# A Minibinder at the Surface of a SnoaL-like Protein

We start with a 73-residue helical minibinder that rests its second and third helices against its target, a bacterial SnoaL-like domain-containing protein.

The target: MSLSKNHNIINNNTQIPLPIKLFVDFTNASDSKSFIDLFTEDAYLEDWGRTYLGREGASSWNQTDNIGQNSHFEIKSFKTNNQPDSYVLTVKVSGNGYNGTGDIAFTLKGNQIASMVIS

The starting binder: SLSPRERRDEEIKEEILAELRKAKNDAELIQIAESLIEYAKQGPGYSEEDIQTIKRVIEKYMREAEAREAAAQ

Structure prediction before any mutation:
């Protein structure tokens, strides 16, 4: 059974949600204020077992591990999970801190990032 | 007085907010926001710096919209 090609359906199903695109863009632009604003007030961030809570936590992580380390992200792949509003982004990271390729797990709430987990 | 960059940013902010206010819900807001970014990338009238301003205005609008919704609950 051959499925007809549907350009619109494919584009809609594979697009990275805007808040996740902006997470990458604001990091690469060193725009810390806009980066922090992407997170919900009660966001949960975890980086290799270290926990960061809320926008204060996002600011701390951004300063110590992200923009403060001049991180640059190159998107390698993106997938949805079997749960709503749950995604995994694979990025190559370069900068003065971590360098390598890894996965970032996101959950969204409305138009903002509710959680970010790096493991 | 505003610098040329600041004046440009204010012009962009006014244009982008006018479009974002047309959204009736979160889904429409995302659709309009993505269209504005793609339009700016394709047109000769927007620099890379302008496109970053567009993204900042969109993010701030999304955050404020979520905050208003949360406060109403």
């Amino acid at each position: 059974m051959s499925l007809s090609k549907n350009h619109n359906i494919i584009n809609n199903n594979t697009q990275i949600p805007l808040p996740i695109k902006l997470f990458v863009d604001f990091t690469n632009a060193s725009d810390s204020k806009s980066f922090i604003d992407l997170f919900t007030e009660d966001a949960y961030l975890e980086d290799w077992g270290r926990t960061y809570l809320g926008r204060e936590g996002a600011s701390s992580w951004n300063q110590t591990d992200n923009i403060g380390q001049n991180s640059h992200f190159e998107i390698k792949s993106f997938k949805t999970n079997n749960q709503p509003d749950s995604y995994v982004l694979t990025v190559k990271v370069s900068g003065n801190g971590y360098n390598g390729t890894g996965d970032i797990a996101f959950t969204l709430k409305g138009n903002q990032i509710a959680s970010m987990v790096i493991s | 007085s505003l610098s040329p960059r600041e004046r440009r940013d204010e012009e962009i902010k006014e244009e982008i907010l006018a479009e974002l206010r047309k959204a009736k819900n979160d889904a429409e807001l995302i659709q309009i926001a993505e269209s504005l970014i793609e339009y700016a990338k394709q047109g000769p009238g927007y620099s890379e710096e302008d496109i970053q301003t567009i993204k900042r205005v969109i993010e701030k609008y999304m955050r404020e919209a979520e905050a208003r919704e949360a406060a109403a609950q």

Every structure and binding effect here is computed, not measured.

On helix 2, binder I30 and E34 meet target L18, and E34 pairs with target K21. Helix 3 runs across target L22, D25 and F26 toward target N111. We compare each mutant with the parent sequence, meaning the best design so far. Mutations always belong to the binder.

## Helix 3 at target D25 and F26

We begin with K55Y. This lysine lies against target L22, D25 and F26 and forms a salt bridge with D25. The mutation is predicted to be deleterious, and the binder cannot be placed reliably. Tyrosine is neutral, so losing the charge pair is a plausible cause.

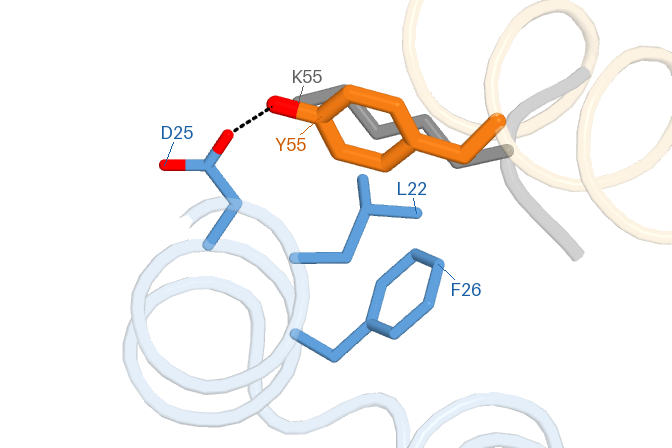
K55Y is shown beside target L22, D25 and F26, with the old side chain gray, the new one orange and target residues blue. In every panel, a dashed line is a polar contact in that particular model; the text counts only contacts that most of the models share.

K55A trims the same lysine to a methyl group. This mutant also scores below the parent sequence, with an uncertain placement. Neither a large nor a small neutral residue substitutes, suggesting that lysine's charge and reach matter.

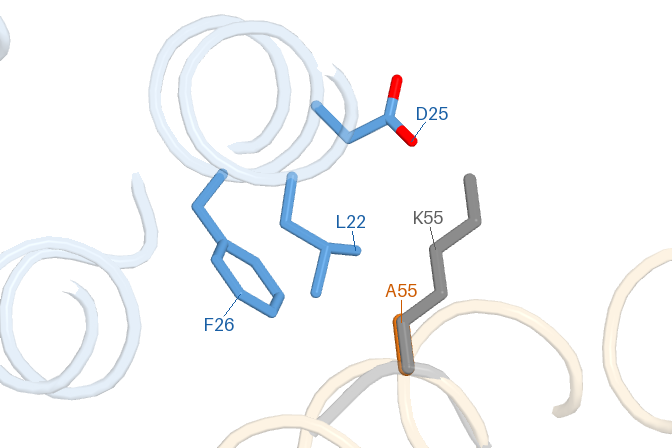
K55A appears with target L22, D25 and F26.

One turn earlier, Q52H replaces a glutamine that only grazes target F26 and A29. It comes out far ahead in the prediction, and we carry it forward. Histidine rests against target F26 and hydrogen-bonds to target D31; its ring probably fits this surface better than a flexible amide.

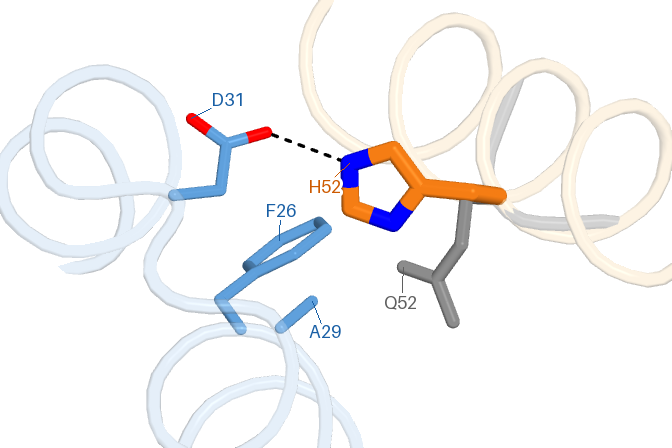
Q52H is drawn with target F26, A29 and D31.

## From the target's N-terminus to its N111 loop

S35I/H52Y/K55N changes three contacts. The helix 2 serine touches target H7 and I10 and hydrogen-bonds to the H7 backbone, while the histidine and lysine flank target F26. The combination is expected to reduce affinity sharply, and no dependable arrangement emerges. The earlier lysine mutants make K55N a suspect, but we cannot apportion blame.

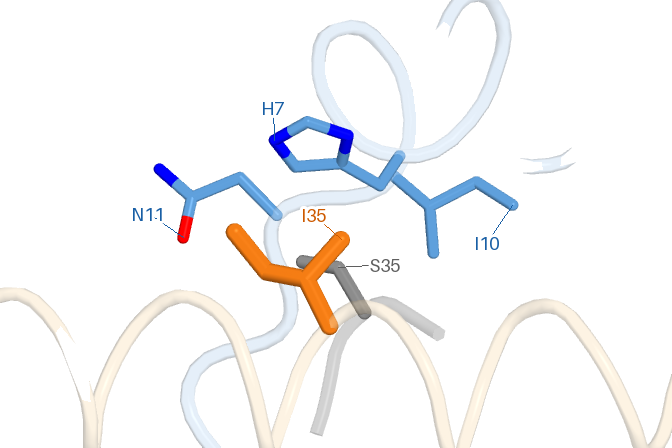
S35I is shown near target H7, I10 and N11.

M62N alters a helix 3 methionine lying against target L18 and N111. It is computed to be strongly unfavorable, leaving the binder's position unresolved. A short, polar asparagine presumably cannot replace methionine's flexible hydrophobic contact.

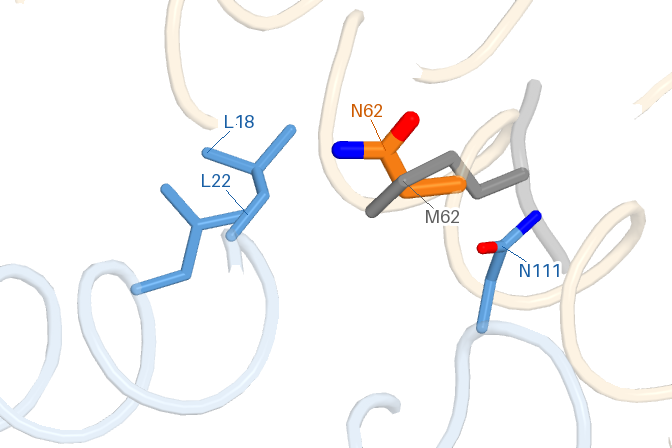
M62N appears among target L18, L22 and N111.

I30A shortens the helix 2 isoleucine touching those same target residues, L18 and N111. It is predicted to be highly beneficial and joins the parent sequence. Alanine hardly reaches either residue, but binder D26 now meets target G110 and makes a backbone hydrogen bond to target N111, while binder E66 releases that loop. Binder E19 also gains packing against target H7. Less bulk may let helix 2 settle closer.

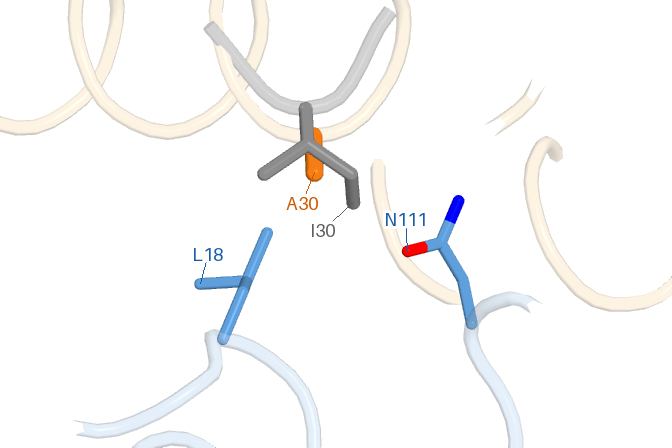
I30A is drawn beside target L18 and N111.

I54L rearranges a helix 3 side chain that just brushes target L3. The mutant scores far below the parent sequence. Leucine makes no consistent target contact, and the binder shifts: on helix 1, I16 leaves target L3, and E19 loses packing against target S4 and a hydrogen bond to target H7. The different branching may disturb how the binder's helices fit together.

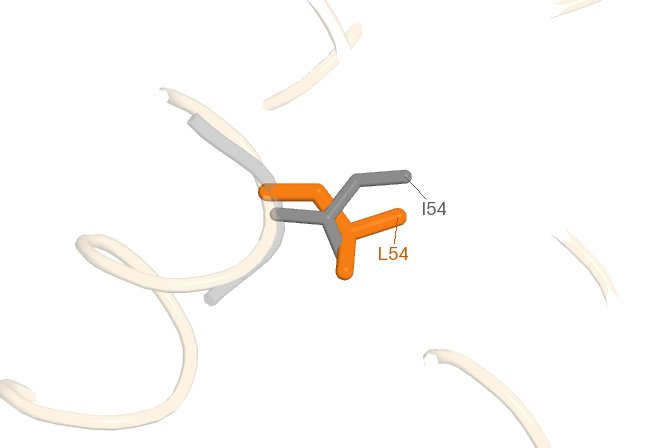
I54L is shown with no target residue close enough to draw.

## Helix 3 near target D31 and D37, and the binder's outer surface

Now consider L36I/E59A/E66A. The leucine touches target H7. Binder E59 contacts target F26, D37 and L38, hydrogen-bonding to the L38 backbone, and binder E66 touches target Q112. Together the mutations are expected to enhance affinity, so we keep all three.

Binder I36 and E15 now meet target L3, while the alanines retain target F26 and Q112, respectively. Some contacts disappear, including binder M62 against target L18. Removing negative charge beside target D37 may help, although no mutant isolates that effect.

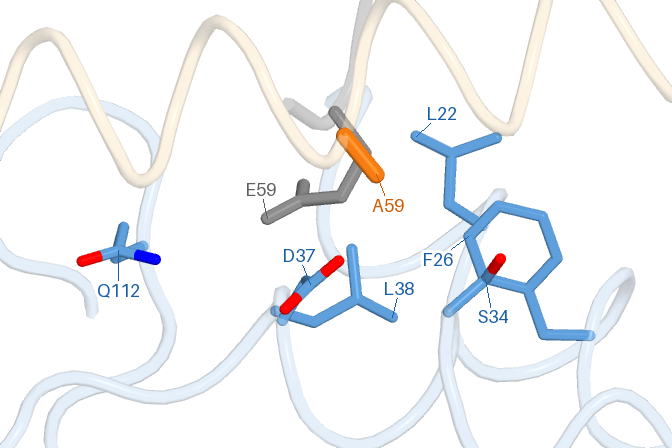
E59A appears with target F26, D37, L38 and their neighbors.

H52L replaces the histidine touching target F26 and D31. The change is predicted to be neutral, so histidine stays. Leucine contacts target F26 and A29, and binder R56 forms a salt bridge with target D31. These contacts may offset the lost hydrogen bond.

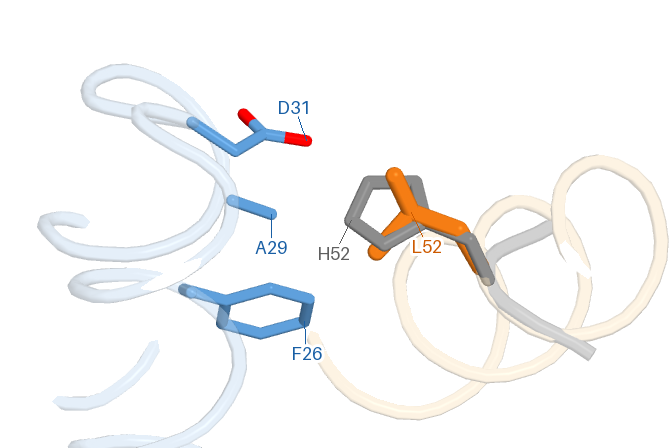
H52L is shown with target F26, A29 and D31.

S3I/A27R/S47D changes two loop serines and a helix 2 alanine, none in lasting contact with the target. The mutant scores about level with the parent sequence, which we retain. Binder E19 loses its packing against target S4, but the new side chains stay clear of the interface, probably explaining their small influence.

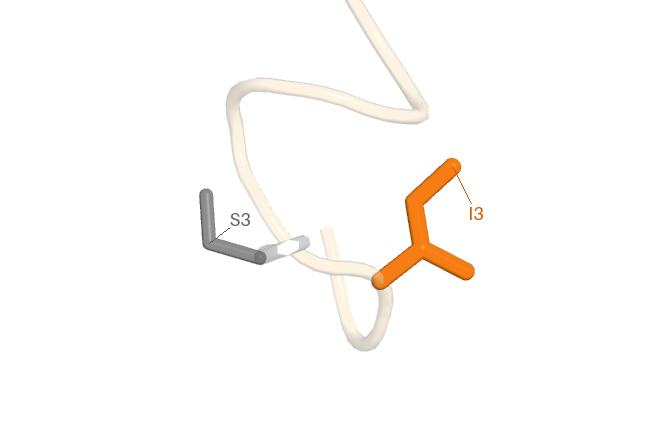
S3I appears with no target residue within drawing range.

## Around target L18, K21 and D37

In A30L/E34R/K55Y, the original alanine skims target L18 and N111. The glutamate touches target L18, hydrogen-bonds to target Q15 and pairs with target K21; the lysine contacts target L22 and F26 and pairs with target D25. This mutant comes out behind in the prediction.

Leucine now touches target L18, arginine hydrogen-bonds to the backbone of target I16, and tyrosine covers the lysine's patch while hydrogen-bonding to target K21. However, both salt bridges are gone, and binder K41 lies near the similarly positive target K21. Poorer charge matching may outweigh the new contacts, and renewed bulk at position 30 could contribute.

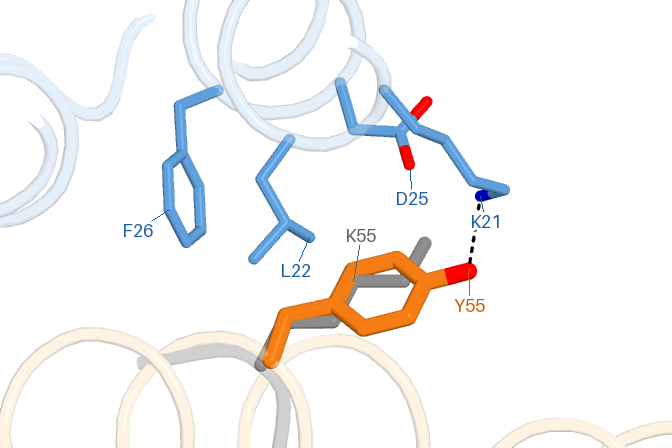
K55Y is drawn with target K21, L22, D25 and F26.

K60Y replaces a lysine that scarcely reaches target D37. We expect essentially unchanged affinity from the calculation, and keep the lysine. Tyrosine makes equally little contact, suggesting a peripheral position.

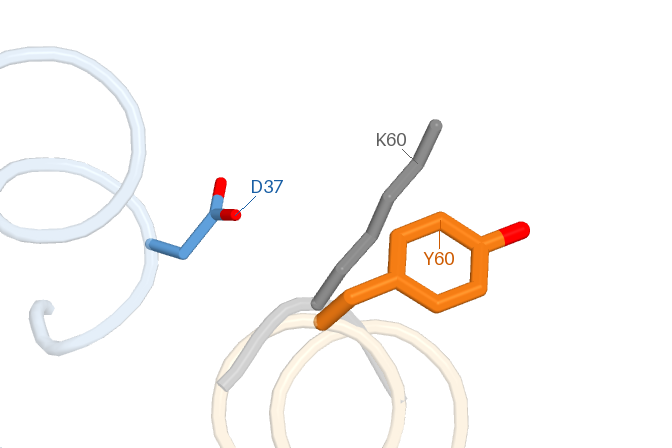
K60Y appears beside target D37.

## Along the faces of helices 2 and 3

S35L/I36V/K60A changes a serine against target H7, an isoleucine against target L3 and that lysine near target D37. The set is computed to be neutral and is not retained. Leucine and valine lose steady contact with the target, alanine remains marginal, and helix 1 loses some packing against target L3 and S4. These particular contacts seem dispensable.

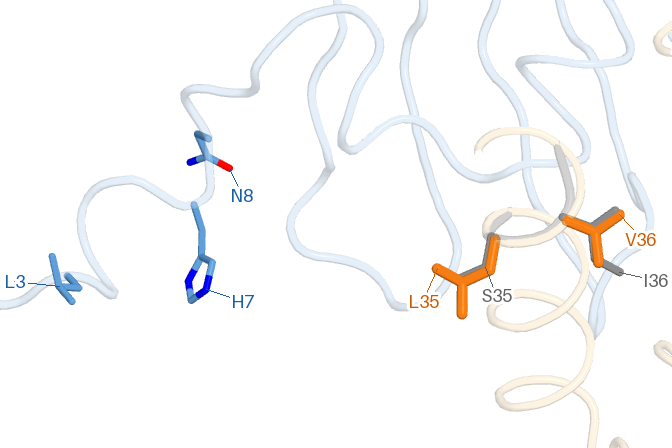
S35L and I36V are shown with target L3, H7 and N8.

Q31I/R56L/M62I replaces a glutamine against target I9, an arginine grazing target F26, D31 and S34, and the methionine against target N111. The prediction is roughly a tie, leaving the parent sequence in place. The isoleucines preserve their predecessors' contacts, and leucine settles against target F26. Considered alongside M62N, this suggests that position 62 needs hydrophobic character more than methionine itself.

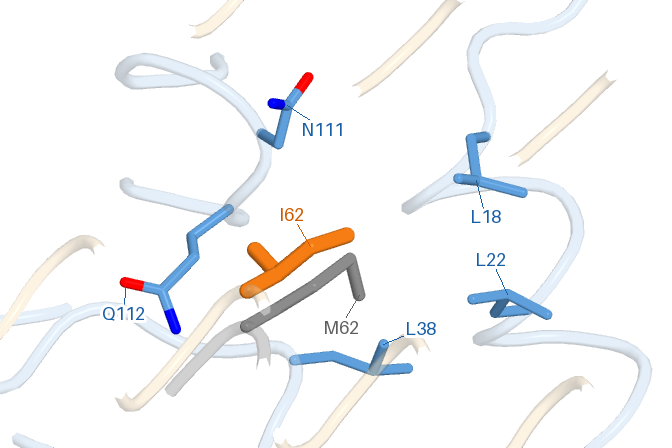
M62I appears among target L18, L22, L38, N111 and Q112.

E34W puts a large ring where glutamate engages target Q15, L18 and K21. It scores about the same as the parent sequence, so glutamate remains. Tryptophan spreads across target I10, L18 and K21, and that packing plausibly compensates for the lost polar interactions.

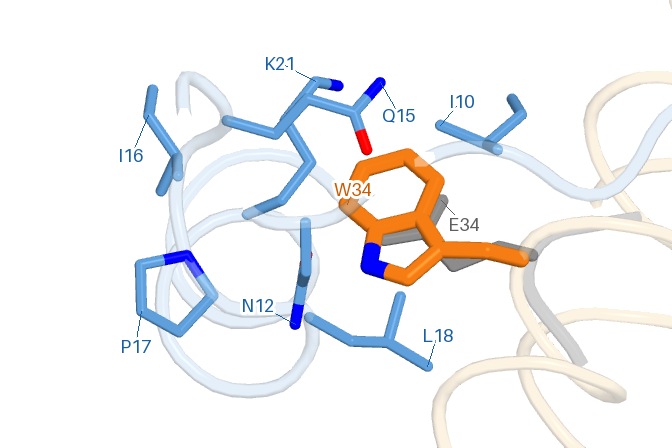
E34W is drawn with target I10, Q15, L18, K21 and nearby residues.

H52F returns us to the histidine between target F26 and D31. The mutation is predicted to be neutral, and we do not carry it forward. Phenylalanine lies against target D25, F26 and A29. As with leucine, good packing apparently makes the hydrogen bond optional.

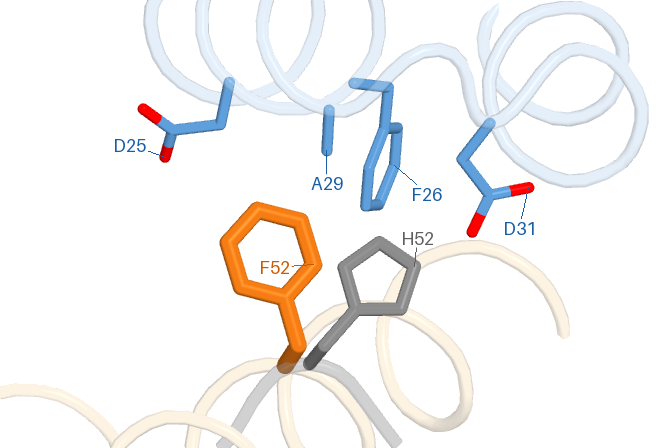
H52F is shown beside target D25, F26, A29 and D31.

## The whole interface

The best design carries I30A/L36I/Q52H/E59A/E66A and comes out far ahead of the start in the prediction.

Its sequence: SLSPRERRDEEIKEEILAELRKAKNDAELAQIAESIIEYAKQGPGYSEEDIHTIKRVIAKYMREAAAREAAAQ

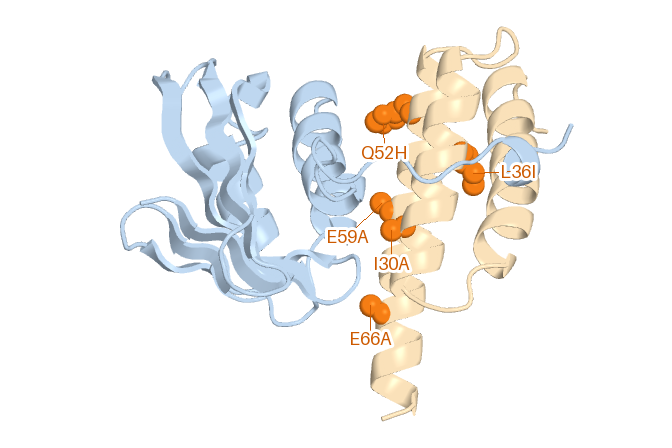
The final complex shows the target in pale blue and the binder in pale orange, with side chains that differ from the start as orange spheres.

So what does this target want? On binder helix 3, the predictions favor lysine at 55, pairing with target D25, and a side chain at 52 that packs against target F26: histidine, leucine or phenylalanine. They favor a hydrophobic residue at 62 and isoleucine at 54, despite its minimal target contact. Alanines at 59 and 66 are supported only together with isoleucine at 36.

On helix 2, they favor a small residue at 30, beside the target's N111 loop. Position 34 accepts either glutamate's charge pairing or tryptophan's broad packing. Elsewhere, binder position 60 and the tested loop sites appear tolerant.

The changes to avoid, according to these predictions, are neutralizing binder position 55, putting a short polar residue at 62, swapping in leucine at 54 and restoring bulk at 30.